Side-chain swaps in a minibinder against a Thermoprotei clan AA aspartic protease

The site on this clan AA aspartic protease from Thermoprotei posed a mixed chemical problem: hydrophobic side chains lay among charged groups and backbone atoms that needed hydrogen-bonding partners once water was displaced. All structures and binding outcomes described here came from computational prediction, and none was measured.

Target sequence: MAFHVGITFAEVEISGRRYRALVDTGFNGELVVSRRVAEEAGLRPFRTRERVLADGRVVKTGVAVAVVKINGEETEAFVEILDELPLDVLIGVYALERLGYVVDPRTGRLEKIGMYLI

Starting binder, 65 residues: LKRRKRLVVEPSMLADLEELKSLPKRTYKISDDITLEVYKAPNALRVFVYVNGKAQLYLVVRVED

In silico complex, binder last:
Amino acid sequence: MAFHVGITFAEVEISGRRYRALVDTGFNGELVVSRRVAEEAGLRPFRTRERVLADGRVVKTGVAVAVVKINGEETEAFVEILDELPLDVLIGVYALERLGYVVDPRTGRLEKIGMYLI
Amino acid sequence: LKRRKRLVVEPSMLADLEELKSLPKRTYKISDDITLEVYKAPNALRVFVYVNGKAQLYLVVRVED
Repeated sequence: MAFHVGITFAEVEISGRRYRALVDTGFNGELVVSRRVAEEAGLRPFRTRERVLADGRVVKTGVAVAVVKINGEETEAFVEILDELPLDVLIGVYALERLGYVVDPRTGRLEKIGMYLI
Repeated sequence: LKRRKRLVVEPSMLADLEELKSLPKRTYKISDDITLEVYKAPNALRVFVYVNGKAQLYLVVRVED
């Protein structure tokens, strides 16, 4: 018997480069990437946004727009750049909802709406 | 099938500052060492857990069908 302890990943392609993204269903946003990923993908921020980290620090993210693939599905998305991100890519609830995904709490896998609810 | 509700509590890495500013907030001293700041969003509670005065954990609490 295998357990999945609240960690869900998805494959994300940003500007032709593939990354493993951590799914954060508590995050009200689209994508967040580290500085390194932003540089690799050639992201160009056009404004800033303020976020609060889990440790309470208020930080700024640069906001870019990119064409991304999430588990093979292409969409345009806001991609925020966060120097303090300790991983490559974070995917939030707004991107999941736009593409019709939910996280199956038993397996931690992304499933299309309808498949999970039957 | 009957509609079933479940409590979901999940850690999260990021909150939106402007959203938090717009939400009602209550602070609860749980113990000498632990305080919660609870923001009431329409469909969730956004909870910062403070240990000895420092935020250590951000949780999103909601009910799902």

In the starting model, binder residues 10 to 20 ran across the site, meeting the target loop at D24 to N28 and the target strand at R49 to L53. Other binder strands added contacts alongside. Each round tested two swaps together against the baseline, the best design up to that point.

Round 1. The binder swaps A55Y and L57S were flagged as probably binding far more loosely than the baseline and were discarded. Binder A55 had rested against target D55, while L57, on the same strand, only grazed target A54. The variant could not be placed reliably on the target. A tyrosine ring may have been too large for the space that a methyl group had occupied, although the two swaps were not separated.

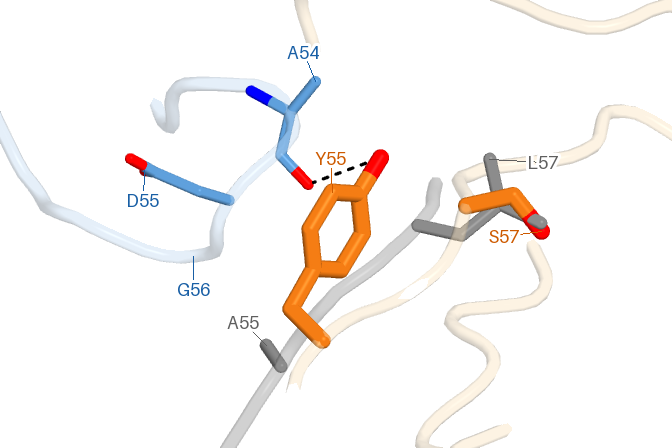
Binder swaps A55Y and L57S near target A54, D55 and G56, with old side chains in gray, new ones in orange and target residues in blue. These views use one predicted model apiece and draw its polar contacts as dashes; the discussion ignores those that don't recur across predictions.

Round 2. As for K25R with F48K, this binder was predicted to hold the target much more loosely, and the baseline stood. Binder K25 had made no lasting contact, whereas F48 lay against target V52. No dependable complex emerged. The likelier cause was the exchange of an aromatic ring for a charged amine beside a valine, where the charge would be poorly solvated.

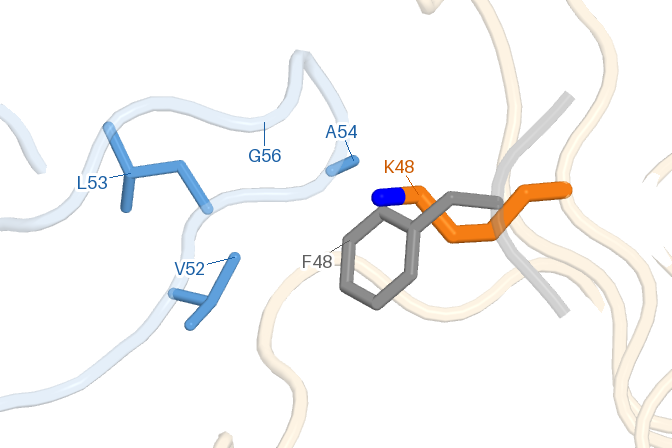
Binder swap F48K beside target V52, L53 and A54.

Round 3. When binding was assessed for S12R with R46Q, the variant was computed to be far weaker than the baseline and was dropped. Binder S12, in a loop, had hydrogen-bonded to target D24 and sat against G26; binder R46 only brushed target G26 and N28. The new binding mode was uncertain. Arginine can pair with aspartate, but it plausibly could not fit where a short hydroxyl side chain had approached the target loop.

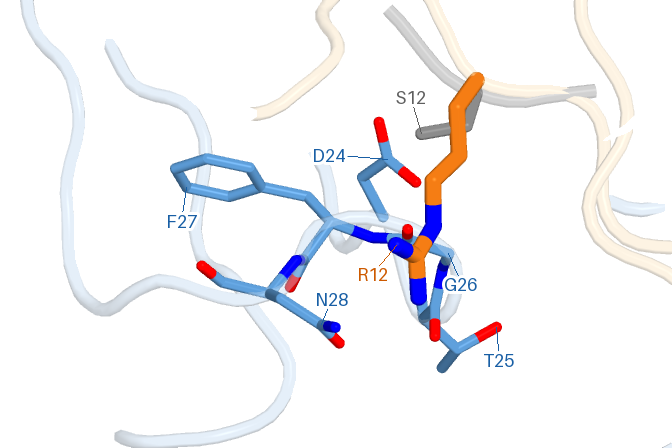
Binder swap S12R, laid onto the earlier design's pose, with target residues D24 to N28.

Round 4. There was reason to expect that A15D with E19W made binding much weaker, so neither was kept. Binder A15 had formed a backbone-to-backbone hydrogen bond with target V52, and the helical E19 had hydrogen-bonded to target N28. The variant had no well-defined placement. A carboxylate beside the nonpolar V52, a bulky indole beside N28, or both could have been responsible.

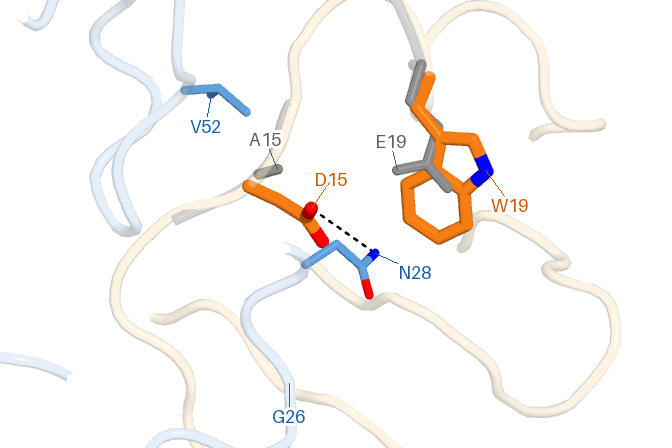
Binder swaps A15D and E19W with target G26, N28 and V52.

Round 5. With A15Y and Q56I, the modelled binder appeared to bind far less tightly, and the starting design remained the baseline. Binder Q56 had made only glancing contact with target A54, while A15 lay in the short strand paired with target V52. No trustworthy bound structure was obtained, but crowding of that pairing by tyrosine was a reasonable inference.

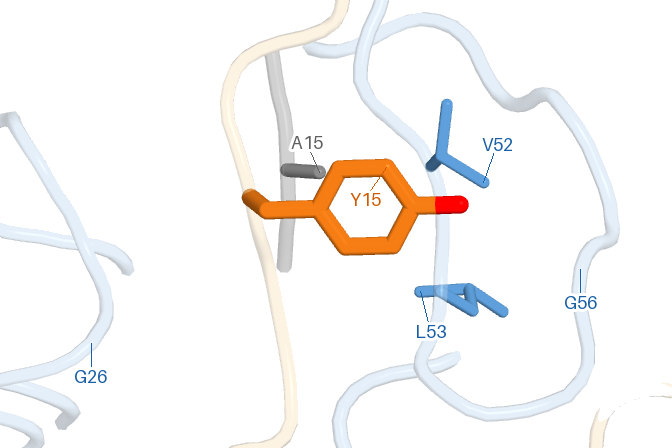
Binder swap A15Y among target G26, V52, L53 and G56.

Round 6. In the comparison of A15V plus L57S with the baseline, the predicted advantage went to the variant, which became the new baseline. Binder V15 kept the backbone bond to target V52, and S57 grazed target A54 as leucine had. Binder L14 lost its contact with target L82, so the contacts did not explain the gain. The β-branched valine may have steadied the strand, although neither swap could be credited alone. The presence of L57S here also pointed to A55Y as the liability in round 1.

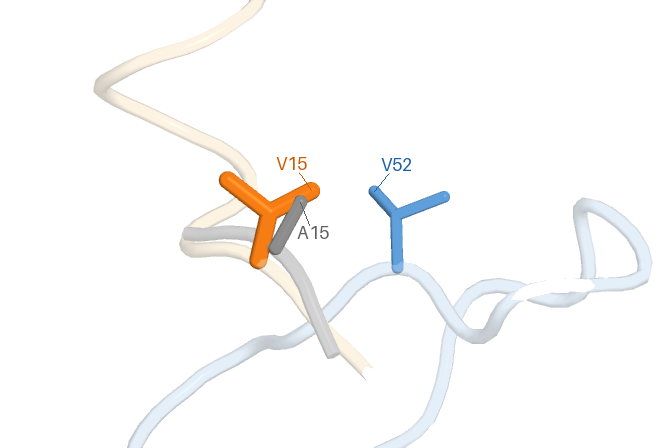
Binder swap A15V next to target V52.

Round 7. The pair P11V and A55G was flagged as probably looser than the baseline and was set aside. Binder position 11 stayed at the fringe of target D24 with either residue. Binder G55, however, scarcely reached target D55, against which alanine had packed. The missing methyl group, or the greater flexibility of glycine in a strand, could have accounted for the decline.

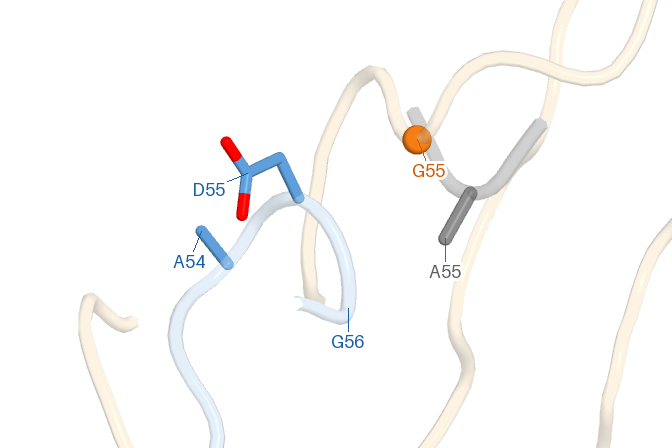
Binder swap A55G near target A54, D55 and G56.

Round 8. Regarding P11K with L14F, the prediction was for much looser binding, and both were rejected. In the baseline, binder L14 lay against target F27 and R51, while P11 hardly met target D24. The variant could not be positioned with confidence. Phenylalanine preserved hydrophobic character, so its broad, rigid ring may have been the wrong shape, though the replacement of proline by lysine could also have contributed.

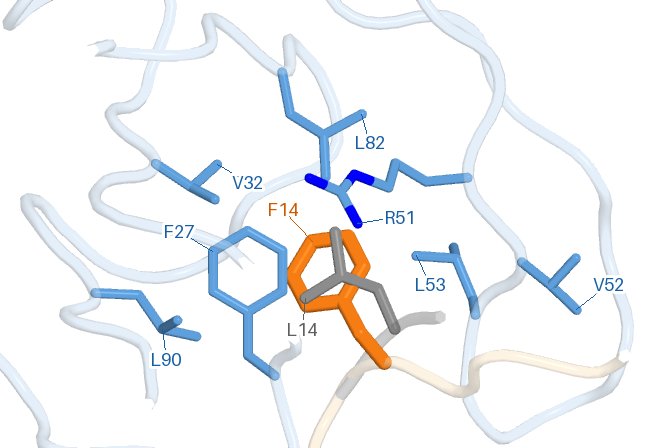
Binder swap L14F among target F27, V32, R51, L53 and L82.

Round 9. Assessed for binding, the variant carrying L14S and A55P was predicted to fall far below the baseline, which was retained. No reliable complex showed what became of the contacts of binder L14 with target F27 and R51, or of binder A55 with target D55. Serine offered little nonpolar surface, and proline removed a backbone NH from a strand; either might have sufficed.

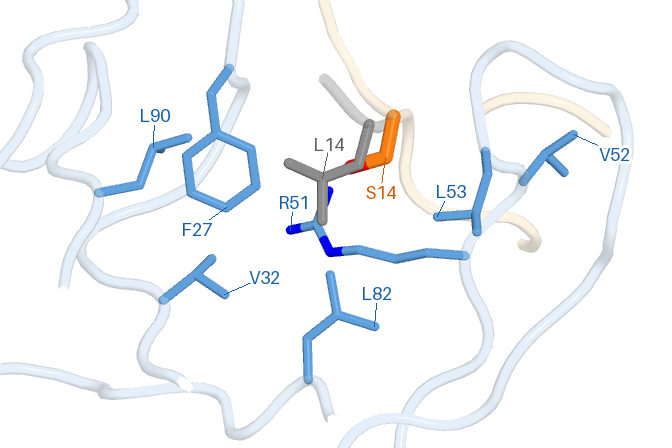
Binder swap L14S with target F27, V32, R51, L53 and L82.

Round 10. The swaps D16Y and F48W were expected to weaken binding greatly and were not carried forward. Binder D16 had formed a salt bridge with target R49, and binder F48 had covered target V52. The variant's position on the target was unresolved. Tyrosine could not supply the negative charge, and tryptophan may have overfilled the space beside V52.

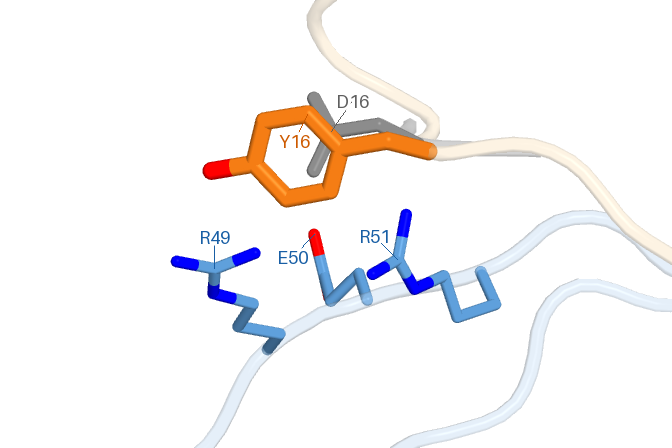
Binder swap D16Y beside target R49, E50 and R51.

Round 11. With E10S and L20M, the binder appeared in prediction to bind much less tightly, leaving the baseline unchanged. Binder E10 had packed against target T25 and hydrogen-bonded to it and to the G26 backbone. Binder L20 had leaned on target V52 from the helix. Without a credible bound model, it was unclear whether the small serine suited its strand poorly or the flexible methionine packed less well than leucine.

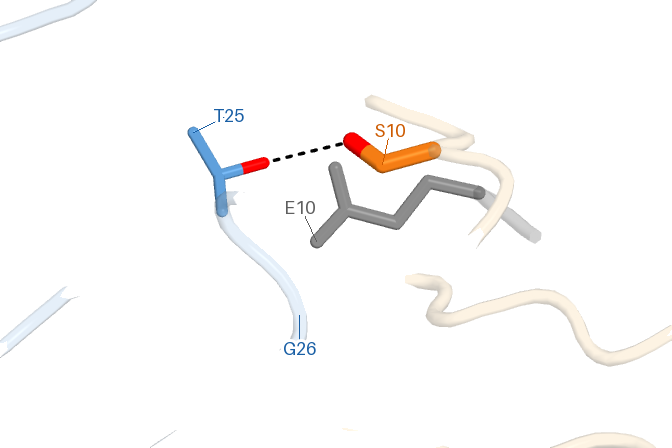
Binder swap E10S near target T25 and G26.

Round 12. Between V15P plus R62K and the baseline, the computed advantage lay heavily with the baseline, which was kept. Binder V15 had paired with the backbone of target V52, whereas R62 only skimmed target T25. No convincing complex was found. Proline lacks an amide hydrogen and fits strands poorly, which made disrupted pairing a more likely explanation than the charge-preserving swap at position 62.

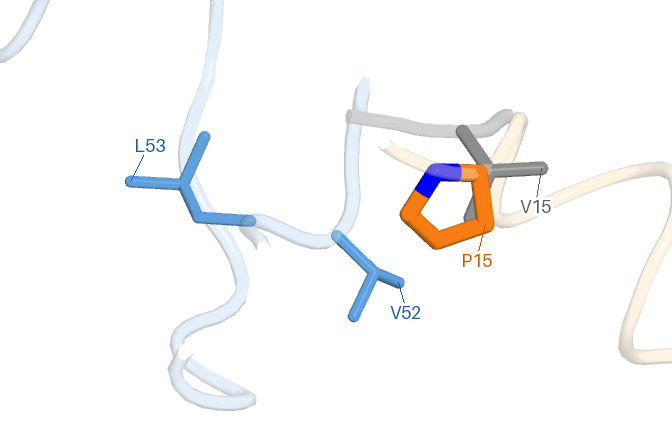
Binder swap V15P, laid onto the earlier design's pose, with target V52 and L53.

Round 13. The combination of E10V and L14M was flagged as probably tighter than the baseline, and both swaps were adopted. Binder M14 retained the contacts with target F27 and R51 and also reached V32, L53 and L82. Its unbranched, flexible chain plausibly fitted this largely hydrophobic pocket better than leucine, rigid phenylalanine or small serine. Binder V10 gave up the hydrogen bonds to target T25 and G26 and made only marginal contact. Those bonds were therefore dispensable in this setting, although valine's preference for strands may have shared in the gain.

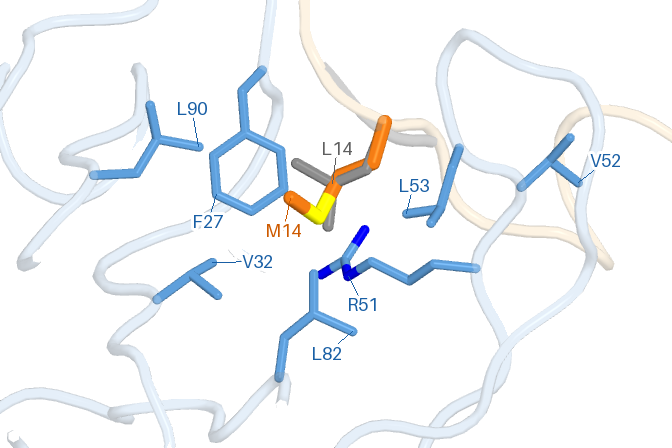
Binder swap L14M among target F27, V32, R51, L53 and L82.

Round 14. In the case of Y58V with R62E, modelled binding was far looser, and neither swap was retained. Binder Y58 had packed against target A54, and in this baseline binder R62 hydrogen-bonded to the backbone of target T25. The variant found no secure placement. Valine probably lacked the reach of the ring, and glutamate could not replace arginine as a hydrogen-bond donor.

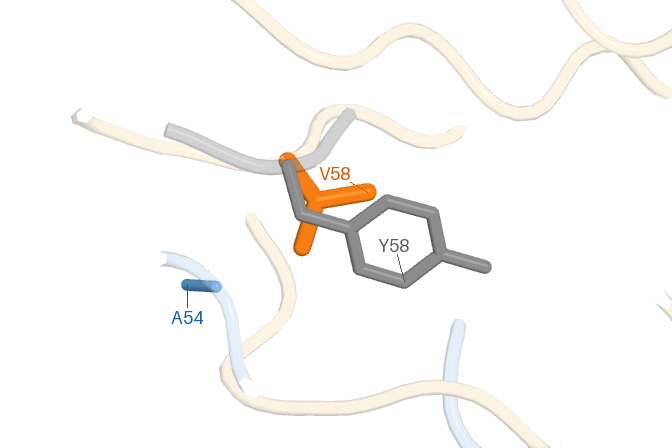
Binder swap Y58V next to target A54.

Round 15. Binding of the variant with V15Y and Q56R was computed to be much weaker than that of the baseline, which stayed in place. Binder V15 had made the backbone bond to target V52, and Q56 had lain at the edge of target A54. As in round 5, tyrosine at position 15 came with no reliable complex. This supported the crowding interpretation, although Q56 had been altered on both occasions.

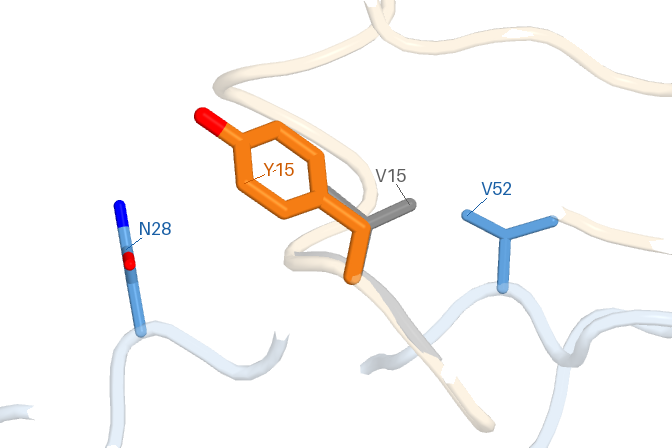
Binder swap V15Y with target N28 and V52.

Round 16. There were grounds to expect much weaker binding from D16Y with Q56Y, and the pair was discarded. Binder Y16 traded the salt bridge to target R49 for packing against R49 and R51 and hydrogen bonds to R51 and E80; binder Y56 still only grazed target A54. Elsewhere, binder M14, E19 and R46 gained contacts with target L90, N28 and G26, respectively. Binder S12 lost its hydrogen bond to the target G26 backbone, and binder M13 and L17 lost packing with target L87 and V58. The new contacts apparently did not compensate for the lost charge pair and altered fit.

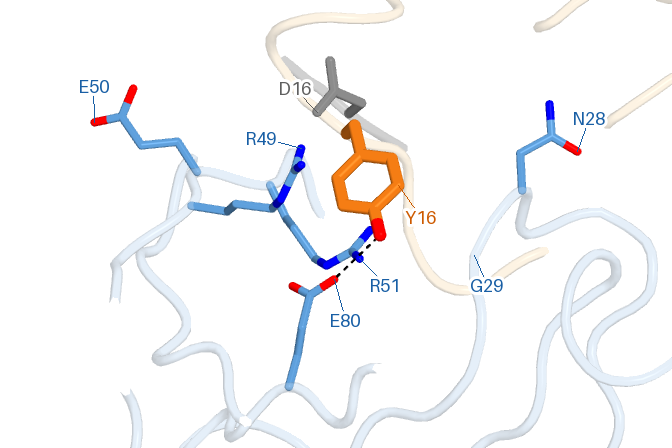
Binder swap D16Y among target R49, E50, R51 and E80.

Round 17. With R6E and L17I, the binder was predicted to bind less tightly, so the baseline was kept. Binder I17 preserved leucine's backbone bond to target E50 and its packing against E50, V52 and V58. Binder E6 lost the faint contacts of arginine with target M1, A2 and P105, while binder R62 gained a hydrogen bond to target T25. These changes did not clearly explain the result; the charge reversal or the lower helix propensity of isoleucine may have mattered.

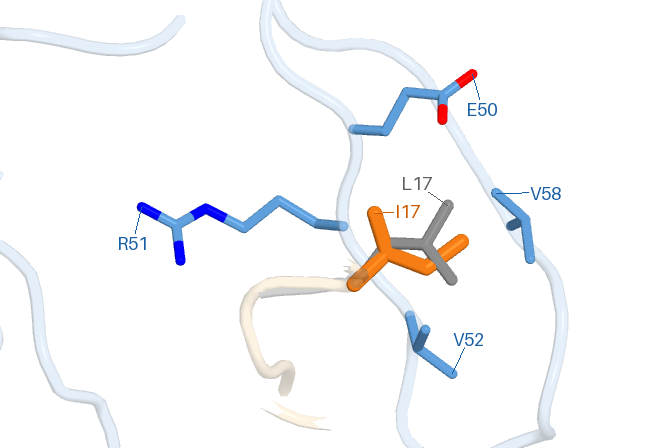
Binder swap L17I beside target E50, V52 and V58.

The best design was that of round 13, which carried E10V, L14M, A15V and L57S. It was predicted to bind far better than the starting design, and its interface was modelled with confidence.

Final binder sequence: LKRRKRLVVVPSMMVDLEELKSLPKRTYKISDDITLEVYKAPNALRVFVYVNGKAQSYLVVRVED

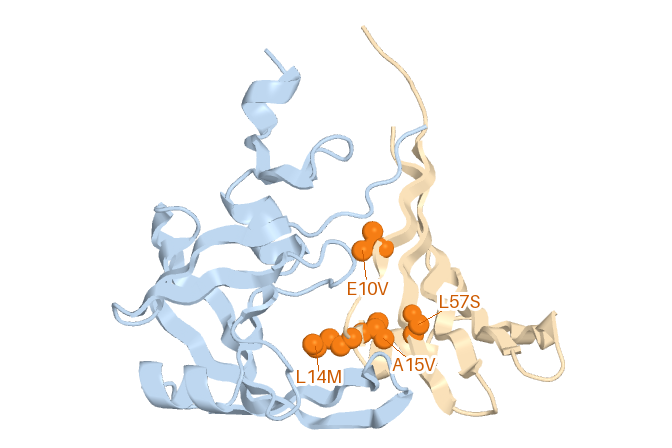
The whole final complex, with the target in pale blue, the binder in pale orange and side chains that differ from the start as orange spheres.

Taken together, the predictions favored an interface carried by binder residues 12 to 17, with the caveat that no swap was tested alone. Binder M13, V15 and L17 paired their backbones with target A54, V52 and E50, respectively, and valine was the preferred residue among those tried at position 15. Flexible hydrophobic side chains suited the nonpolar surfaces: binder M13, which was never varied, lay against target L85, P86, L87 and L90, and M14 filled the pocket around target F27, V32 and L82. The favored polar groups were a small hydroxyl at binder position 12 for target D24 and a carboxylate at position 16 for target R49.

Around this segment, the models favored keeping binder L17, L20 and F48 against target V52, the ring of binder Y58 against target A54, the small binder A55 against target D55, and binder R62 as a donor to the target T25 backbone. They disfavored variants with proline, aspartate or tyrosine at binder position 15, a ring or a small polar residue at 14, added bulk at 12 or 55, charge or a larger ring at 48, or loss of the negative charge at 16.